# Reviewing edits to an antibody Fv against UPF0122 protein Taci_1419

The target, UPF0122 protein Taci_1419 from Synergistales (possibly one domain of it): MEDLLDERLRLCELYDLYGGLLTEKQRRAFELVVLEDCSLSEAAVELGVSRQGAHDLVQRSREHLVEAERALGVLEDRERLRGELKRLLDRYGSRLPGDFVEELSKLIGGEEGRDV

The starting Fv: VH: QVQLVQSGAEVKKPGASVKVSCKASGYTFRINRLHWVRQAPGQGLEWMGTIKLNDGSANYAQKFQGRVSMTRDTSTSTVYMELSSLRYEDTAVYYCARLTLIKIYVSGSGRAGIDFYWGQGTLVTVSS VL: QSVLTQPASVSGSPGQSITISCTGTSSDIDDLLLLSWYQQHPGKAPKLMIYEELSHTSGVSSRFSGSKSGNTASLTISGLQAEDEADYYCFSLSYNAGAVFGGGTKLTVL

Backbone model:
């Protein structure tokens, strides 16, 4: 159960990074089925395709997102950078201003997210 | 600015092997993946494979399976591409490259693209 | 066998507009990720042509524009100039965990 949740969360992160590489139909299919949790039949109606067509669009979207990360590694780089920053904070944080440490820790944790 | 510096040109005989290096240098981020692409004289670009610098795992184009090996040295940010059982048609310029994701704006659409940062290329000549 | 098909050559006179196409196979309908176009002059490494960028990162002449429709991408060069004579490649990510270049198009300026 935890592995399935982790996989879905990772696919959503990949979509945030690489969704712009997908075709318009692929993006819409992914959004309907994976993000909005529509059934394939519901997605098919919205997309103007058969149920099998909706399934194929989602499957190809997943494959493309995974292939993009395999080729570029953007998510892996972000995770690694975040880890290195946490290590530096653990090592040197007591020598830094407390408000700076707090603000940087929020940025590393991603809690503040992107407002822009 | 990140630079990819490759080893120098090589001349090899058919049946031999060649090992080309590619070192990432510059002020910015460590390279975590490098790709290899070659171009024979008068021909197009041909992707050969990729290697992750962190764990050394590689993915090869099917055409080169069994003849290509990619390795890395994380301490020097260097990767290596070795091509064995060389043939005359392996004469080419061999490039290492880094891929980056860029944003492309088309009217009414927020799309993305991929850019290549190329090494200078390494000419490998297979000759008797 | 190339997944991406380009014409082998195109030609035009100075000042004309030309279009280079890049088409995926029919077995990959709606799967084509035509992400970028590259220009390569003889003896040089390929350079990215940003085919629809209008903001702060304008490293490419406004004469170059790109479009996509279905499984076909197109690069259009208007106001053709002698220095546009080069090889042009489309590039896409492959379903089998790799990358694919089109076969290349040689542009000749007459």
């Amino acid at each position: 159960m935890e592995d399935l949740l982790d996989e879905r969360l990772r696919l959503c992160e990949l979509y945030d990074l690489y969704g712009g590489l997908l075709t318009e139909k692929q993006r819409r299919a992914f959004e309907l089925v994976v993000l909005e949790d529509c059934s394939l039949s519901e997605a098919a109606v919205e997309l103007g395709v058969s149920r099998q067509g909706a399934h194929d669009l989602v499957q190809r979207s997943r494959e493309h997102l995974v292939e993009a990360e395999r080729a570029l590694g953007v998510l892996e780089d972000r995770e690694r950078l975040r880890g290195e920053l946490k290590r530096l904070l653990d090592r040197y944080g007591s020598r830094l201003p407390g408000d700076f440490v707090e603000e940087l820790s929020k940025l590393i944790g991603g809690e503040e997210g992107r407002d822009v | 600015q990140v630079q990819l510096v490759q080893s120098g040109a090589e001349v090899k005989k058919p049946g031999a092997s060649v090992k080309v290096s590619c070192k990432a240098s510059g002020y910015t981020f460590r390279i975590n993946r490098l790709h290899w692409v070659r171009q024979a004289p008068g021909q197009g670009l041909e992707w050969m494979g990729t290697i992750k610098l962190n764990d050394g795992s590689a993915n090869y184009a099917q055409k080169f399976q069994g003849r290509v090996s990619m390795t890395r040295d994380t301490s020097t940010s260097t990767v290596y591409m070795e091509l064995s059982s060389l043939r005359y048609e392996d004469t080419a310029v061999y490039y290492c490259a880094r891929l980056t994701l860029i944003k492309i704006y088309v009217s009414g659409s927020g799309r993305a693209g991929i850019d290549f940062y190329w090494g200078q290329g390494t000419l490998v000549t297979v000759s008797s | 066998q190339s997944v991406l098909t380009q014409p082998a050559s195109v030609s035009g006179s100075p000042g004309q507009s030309i279009t280079i196409s890049c088409t995926g196979t029919s077995s990959d309908i709606d799967d084509l990720l035509l992400l970028s176009w590259y220009q390569q002059h003889p003896g040089k490494a390929p350079k990215l042509m940003i085919y629809e960028e209008l903001s702060h990162t304008s490293g490419v002449s406004s004469r170059f524009s790109g479009s996509k429709s279905g499984n076909t991408a197109s690069l259009t060069i208007s106001g053709l100039q002698a220095e546009d004579e080069a090889d042009y490649y489309c590039f896409s990510l492959s379903y089998n965990a790799g990358a694919v270049f089109g076969g290349g198009t040689k542009l000749t300026v007459l």

The site is largely helical. In the starting design, heavy CDR-H3 covers target Y18, G20 and L21, while CDR-H1 and CDR-H2 follow the target from R70 through the loop residue G73 to L81. The light chain meets the helical face bearing target R60, H64 and E67. Residues are numbered sequentially along each chain, not by an antibody convention.

All structures and binding effects here are predictions, plausible estimates that have not been measured. Each variant is built on and compared with the working design, the best one so far.

## Heavy R33Y

Heavy R33, in CDR-H1, hydrogen bonds to the backbone of target R70, lies against L72 and G73, and forms a salt bridge with E76.

The predicted binding verdict on this edit is unfavorable, and the starting design stays. The variant has no reliable pose. Tyrosine lacks arginine's charge and flexible reach, which probably matter where an acid and an exposed backbone sit close together.

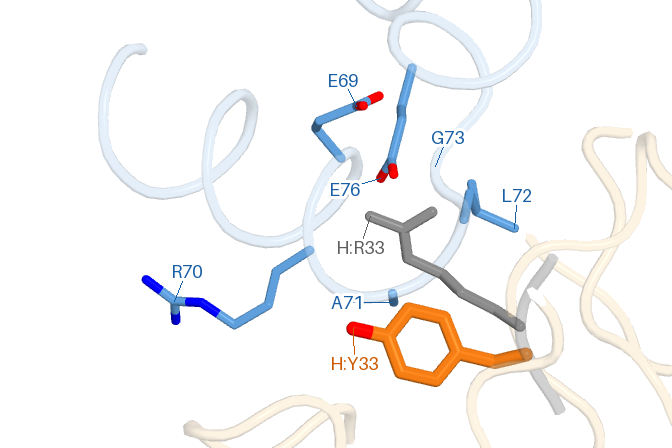
Heavy R33Y beside target R70, L72, G73 and E76, with the old side chain gray, the new one orange and target residues blue. These views use one predicted model apiece and draw its polar contacts as dashes; a bond that most other predictions lack is treated as absent in the text.

## Heavy N54D + light L33V + light N96K

Heavy N54 rests against target R80, light L33 contacts target L21 and H64, and light N96 just grazes target E67.

The binder bearing these edits is predicted to perform like the working design, so none is kept. Heavy D54 sits near the like-charged target E76, light V33 retains H64 but loses L21, and light K96 finds no lasting partner. Heavy N32 picks up target R80, and light Y95 moves from target E67 to E63. These changes may be individually small or may offset one another.

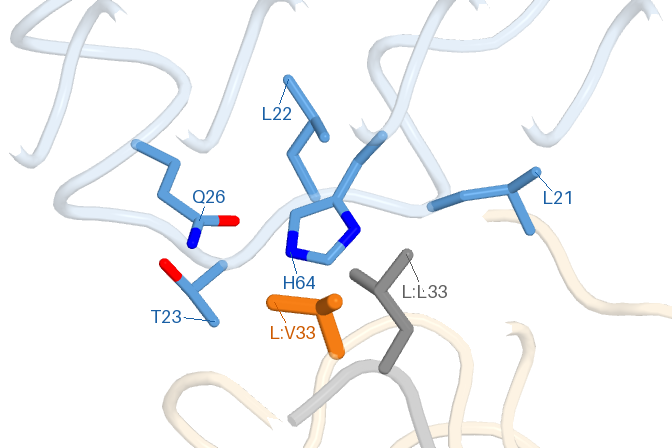
Light L33V with target L21, L22, T23, Q26 and H64.

## Heavy N32P + light L35H

Heavy N32 only brushes target L72, G73, D77 and R80. Light L35, in CDR-L1, has no consistent target contact.

Computationally, this variant binds more favorably, and it becomes the working design. Heavy P32 settles against target G73 and D77, while light H35 contacts target L21 and hydrogen bonds to its backbone. Proline may stiffen CDR-H1 and fit the space beside a glycine, and histidine offers a hydrogen bond that leucine's side chain cannot. Neither edit can be credited alone.

The gain comes despite lost contacts between heavy F29 and target L81, heavy K52 and target E76, and light D30 and target Q26.

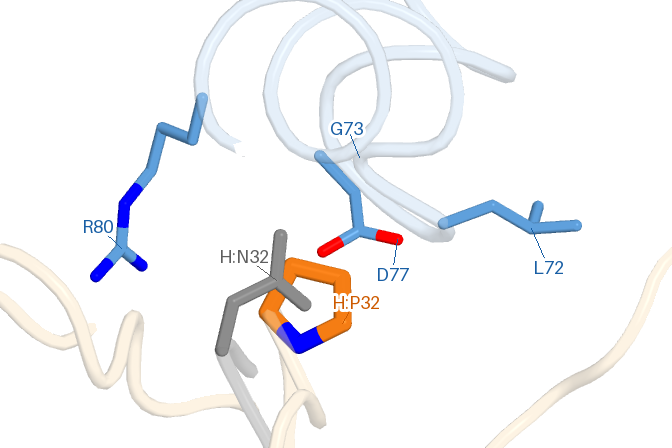
Heavy N32P with target L72, G73, D77 and R80.

## Heavy P32M + heavy L99Y + light D31V

Heavy P32 lies against target G73 and D77, and heavy L99 against target L72. Light D31 now only skims target Q26, R60 and H64.

The predicted verdict is strongly unfavorable, and the edits are dropped. No dependable pose emerges. Losing proline's rigidity or crowding target L72 with a tyrosine could be responsible, but the effects cannot be separated.

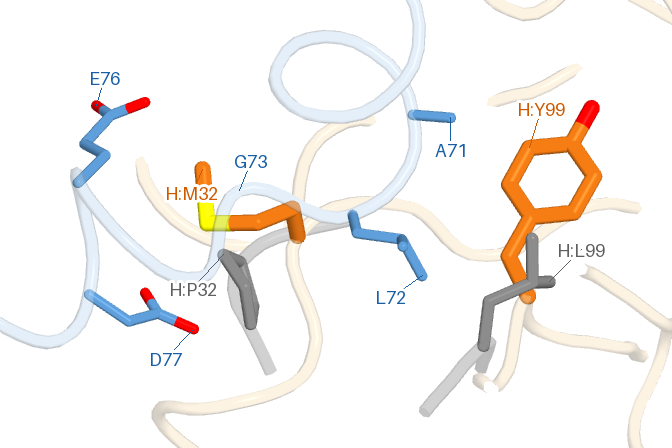
Heavy P32M + heavy L99Y with target A71, L72, G73, E76 and D77.

## Light L93R

Light L93, in CDR-L3, makes a nonpolar contact with target A71.

The binder bearing this edit is predicted to underperform the working design by a wide margin, so leucine stays. The Fv adopts a different pose, in which light R93 has no stable target contact. A long, charged side chain is probably hard to accommodate against the alanine's methyl group.

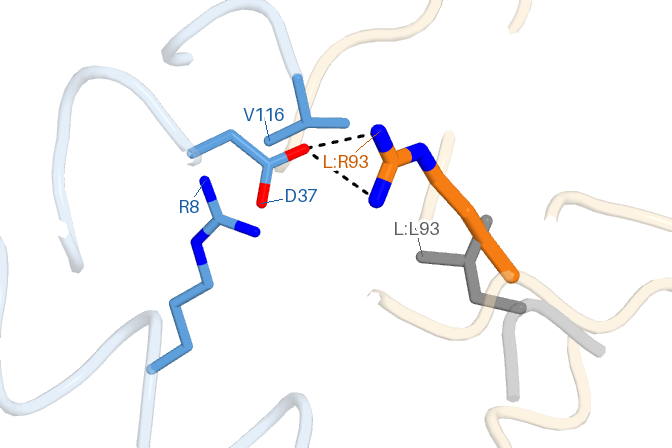
Light L93R with the two binders superimposed, showing target R8, D37 and V116.

## Heavy I114R

Heavy I114, in CDR-H3, sits against target L21.

Computationally, this variant binds far less favorably and is set aside. Its pose is uncertain. The likely cost is twofold: a hydrophobic contact disappears, and a charge is placed against a leucine that cannot compensate for it.

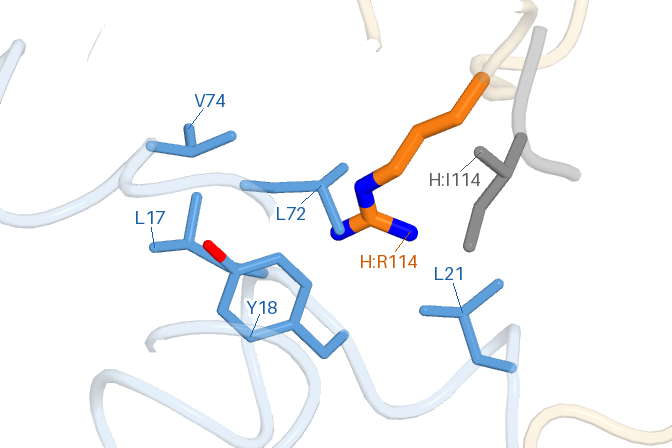
Heavy I114R superimposed on the working design, with target L17, Y18, L21, L72 and V74.

## Heavy H35I + heavy K52N

Heavy H35 contacts target A71 and hydrogen bonds to its backbone. Heavy K52 is only marginally in touch with target E76.

The predicted verdict is unfavorable, and neither edit is kept. Heavy N52 gains a hydrogen bond to target E76, but heavy I35 no longer holds the target. The pose shifts, parting heavy R33 from target G73, heavy I114 from target L21, and light L33 from target H64. Loss of the histidine's backbone bond is a plausible cause, though that edit is not tested alone.

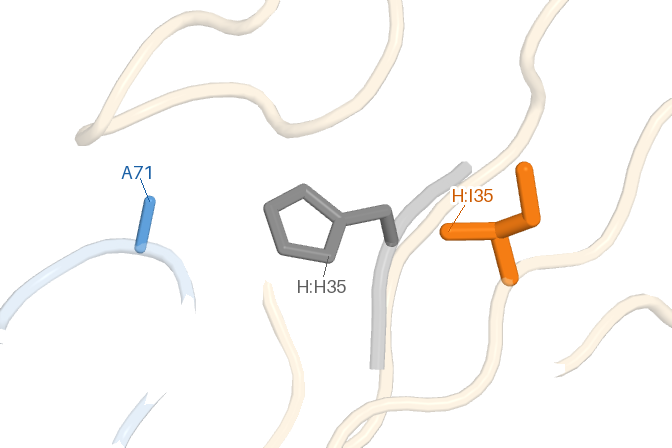
Heavy H35I with target A71.

## Heavy R30L

Heavy R30 forms a salt bridge with target D77 and lies against target R80, despite their like charges.

The binder bearing this edit is predicted to underperform the working design, so arginine stays. Heavy L30 hardly reaches either residue. Heavy K52 regains its salt bridge with target E76, light L34 replaces light H35 against target L21, and light Y95 meets target E63. The D77 salt bridge appears to be worth more than these gains and any relief from repulsion by R80.

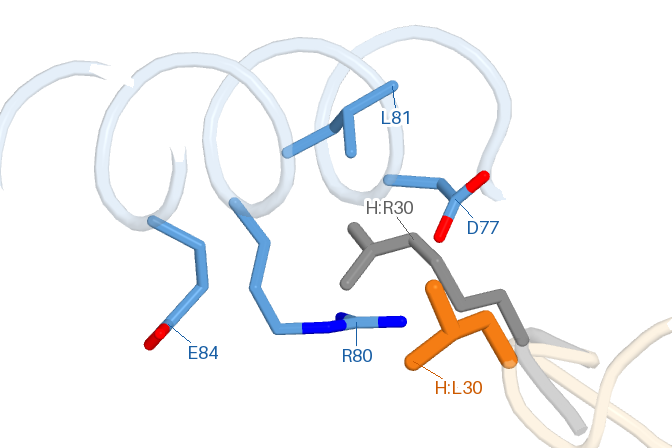
Heavy R30L with target D77, R80, L81 and E84.

## Heavy R30Y + light L93F

Heavy R30 pairs with target D77, and light L93 rests on target A71.

Computationally, this variant binds far less favorably, and both edits are discarded. The rings do make contact, heavy Y30 with target D77 and R80 and light F93 with target A71. However, the pose shifts, and although light Y95 reaches target R70, heavy R33 loses target L72, G73 and its E76 salt bridge. Added bulk may displace the Fv, compounding the loss of charge at heavy 30.

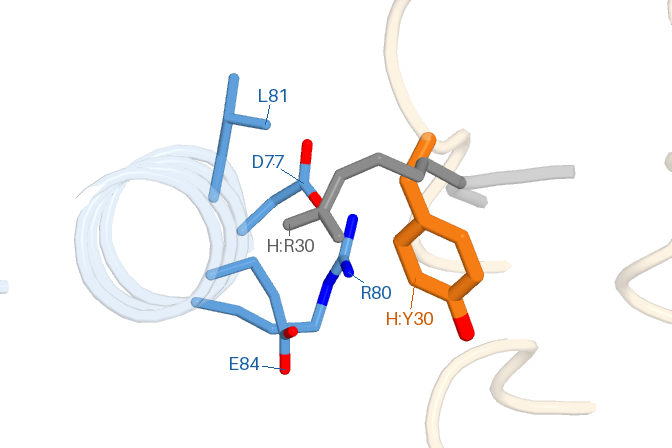
Heavy R30Y with target D77, R80, L81 and E84.

## Heavy L99R + heavy L101F + light I29L

Heavy L99 contacts target L72, heavy L101 contacts target Y18 and L21, and light I29 contacts target L57.

The predicted verdict is strongly unfavorable, leaving the working design unchanged. The complex cannot be placed with confidence. Arginine beside target L72 is a chemical suspect, but the bulkier phenylalanine or the differently branched leucine could also disturb the fit.

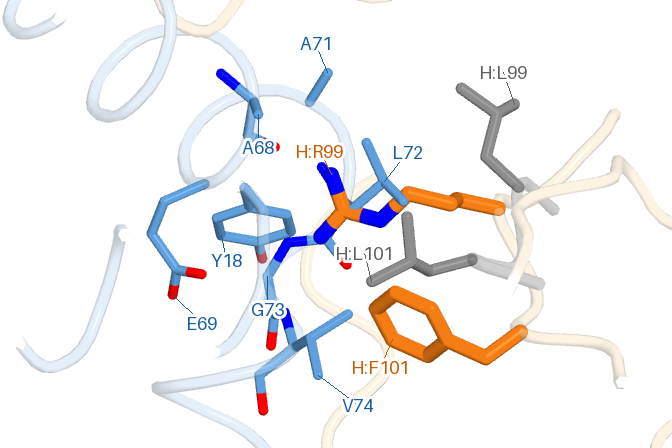
Heavy L99R + heavy L101F superimposed on the working design, with target Y18, A68, A71, L72 and V74.

## Light L93I

This edit replaces the leucine against target A71 with its isomer.

The binder bearing it is predicted to underperform the working design, and it is not kept. Light I93 retains target A71 and adds E67, while light L34 displaces light H35 as a contact for target L21. Together with the arginine and phenylalanine variants, this suggests that the position needs leucine's shape as well as its hydrophobicity. Branching next to the backbone may alter how the light loops sit.

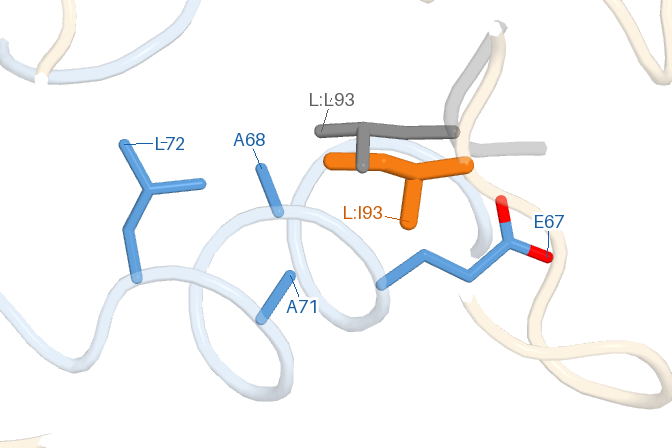
Light L93I with target E67, A68, A71 and L72.

## Heavy P32R + heavy L101R + heavy R111S

Heavy P32 adjoins target G73 and D77, heavy L101 covers target Y18 and L21, and heavy R111 only grazes target G20.

Computationally, this variant binds far less favorably and is dropped. It yields no trustworthy pose. A charge on the hydrophobic Y18 and L21 patch would be expected to hurt, though removing the proline or heavy R111 may contribute.

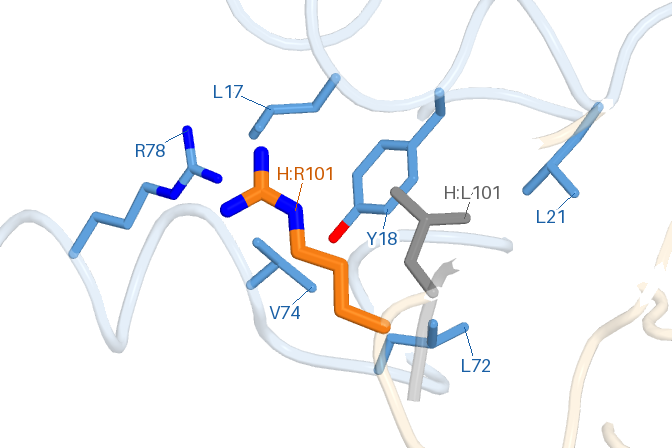
Heavy L101R superimposed on the working design, with target L17, Y18, L21, L72, V74 and R78.

## Heavy L101M + heavy G113I + light S94Q

Heavy L101 lies on target Y18 and L21, heavy G113 is at the fringe of target L21, and light S94 contacts target H64.

The predicted verdict is favorable, and this variant becomes the working design. Heavy M101 keeps both partners. Heavy I113 still only brushes target L21, and light Q94 skims target H64 and E67. Light Y95 gains target E63, while heavy L99 loses target L72.

These contacts do not clearly explain the improvement. Flexible, nonpolar methionine may suit the patch better than phenylalanine or arginine, but none of the three is tested alone.

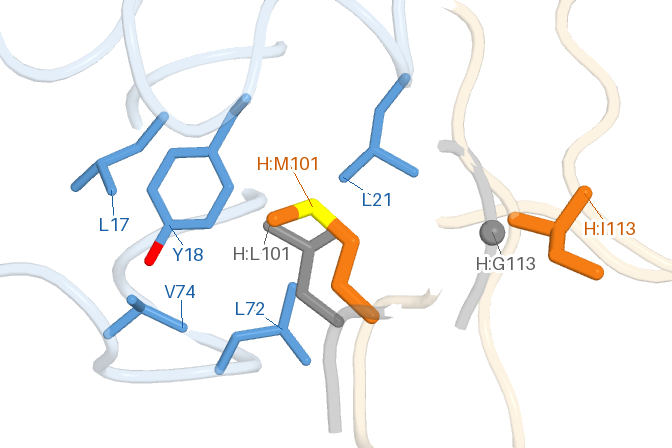
Heavy L101M + heavy G113I with target L17, Y18, L21, L72 and V74.

## Heavy G110R

Heavy G110, in CDR-H3, makes only glancing contact with target G19, G20 and R27.

The binder bearing this edit is predicted to outperform the working design and takes its place. Heavy R110 lightly touches target D16, G20 and R27, and light I29 gains a backbone hydrogen bond to target K25. Attraction to D16 or a less flexible loop might help, but no salt bridge appears, so the cause remains uncertain.

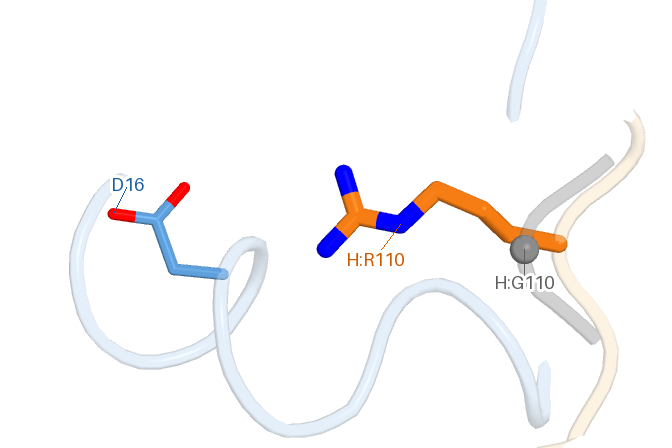
Heavy G110R with target D16.

## Heavy K103V

Heavy K103 is loosely in contact with target D16 and L17.

Computationally, this variant binds comparably to the working design, which is retained. Heavy V103 has no persistent target contact. Heavy R110 hydrogen bonds to the backbone of target L17, light D30 meets target Q26, and heavy R111 approaches the like-charged target R27. The lysine seems to contribute little at this edge.

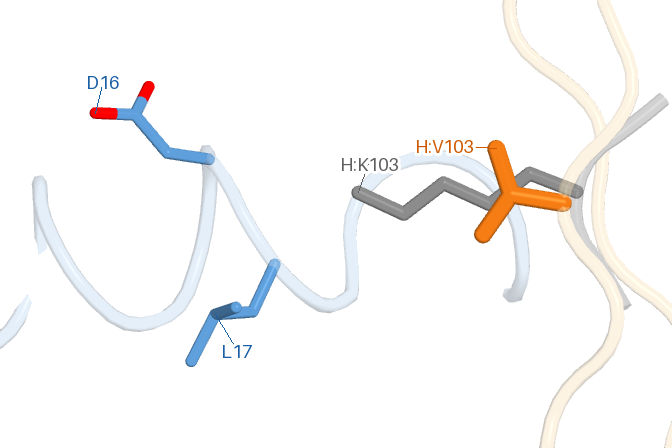
Heavy K103V with target D16 and L17.

## Heavy F29Y + heavy P32L + light G98D

Heavy F29 grazes target R80, heavy P32 fits against target G73 and D77, and light G98 skims target E67.

The predicted verdict is strongly unfavorable, and the edits are not kept. Heavy Y29 reaches target L81, but heavy L32 and light D98 hold no contacts. Heavy I31 and K52 engage target E76, and heavy M101 reaches target L72. Meanwhile, heavy R33 loses its backbone hydrogen bond and salt bridge to target E69, and heavy H35 loses its packing against target A71.

Removing the proline may reshape CDR-H1. Every variant that replaces it is predicted to be far worse, though each carries other edits too.

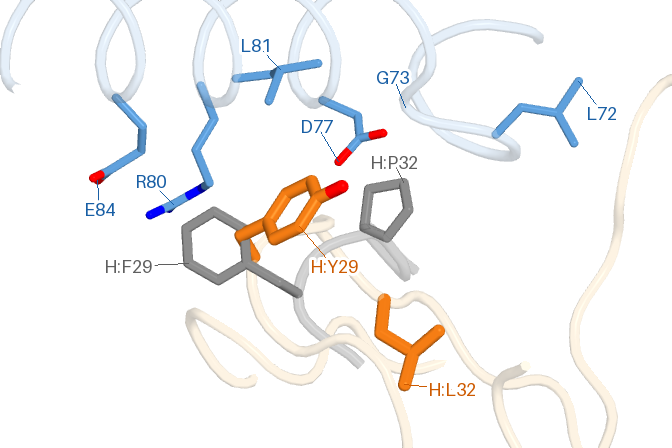
Heavy F29Y + heavy P32L with target L72, G73, D77, R80, L81 and E84.

## The resulting design

The best design overall carries heavy N32P + L101M + G110R + G113I and light L35H + S94Q. It is predicted to bind far better than the starting design, and its modelled interface is confident.

Its sequence: VH: QVQLVQSGAEVKKPGASVKVSCKASGYTFRIPRLHWVRQAPGQGLEWMGTIKLNDGSANYAQKFQGRVSMTRDTSTSTVYMELSSLRYEDTAVYYCARLTMIKIYVSGSRRAIIDFYWGQGTLVTVSS VL: QSVLTQPASVSGSPGQSITISCTGTSSDIDDLLLHSWYQQHPGKAPKLMIYEELSHTSGVSSRFSGSKSGNTASLTISGLQAEDEADYYCFSLQYNAGAVFGGGTKLTVL

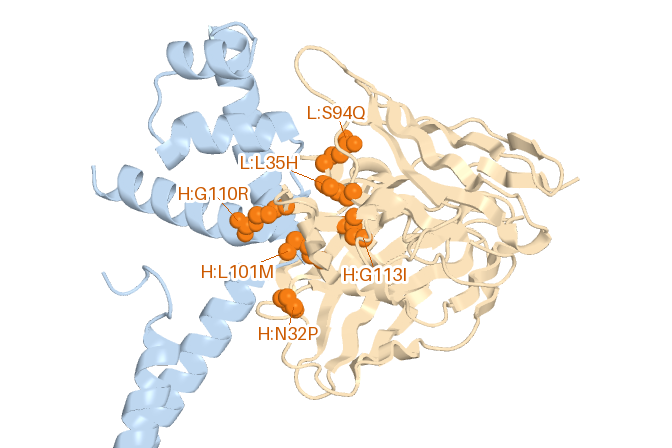
The whole final complex, with the target pale blue, the binder pale orange and side chains that differ from the start as orange spheres.

## What this target wants

Along target E69 to D77, the predictions favor positive side chains for the acids and hydrogen bond donors for the backbone. Heavy R33 pairs with target E69 and E76 and bonds to the backbone of E69 and R70. Heavy R30 pairs with target D77, and heavy H35 bonds to the backbone of target A71. Compact proline is favored at heavy 32, beside target G73, and leucine at light 93, against target A71.

Around target Y18, G20 and L21, they favor nonpolar cover from heavy M101, A112 and I114, with hydrogen bonds from heavy A112 and light H35 to the target backbone. Light I29, D30 and L33 extend the interface over target T23, Q26, L57 and H64. At the rim, arginine is favored over glycine at heavy 110, while heavy 103 tolerates valine.

The predictions argue against placing charge on target L21 or A71, removing the CDR-H1 arginines, or reshaping light L93. With less certainty, they also disfavor replacing heavy P32, H35 or L99. New contacts deserve little weight when they come with a shifted pose that loosens heavy R33.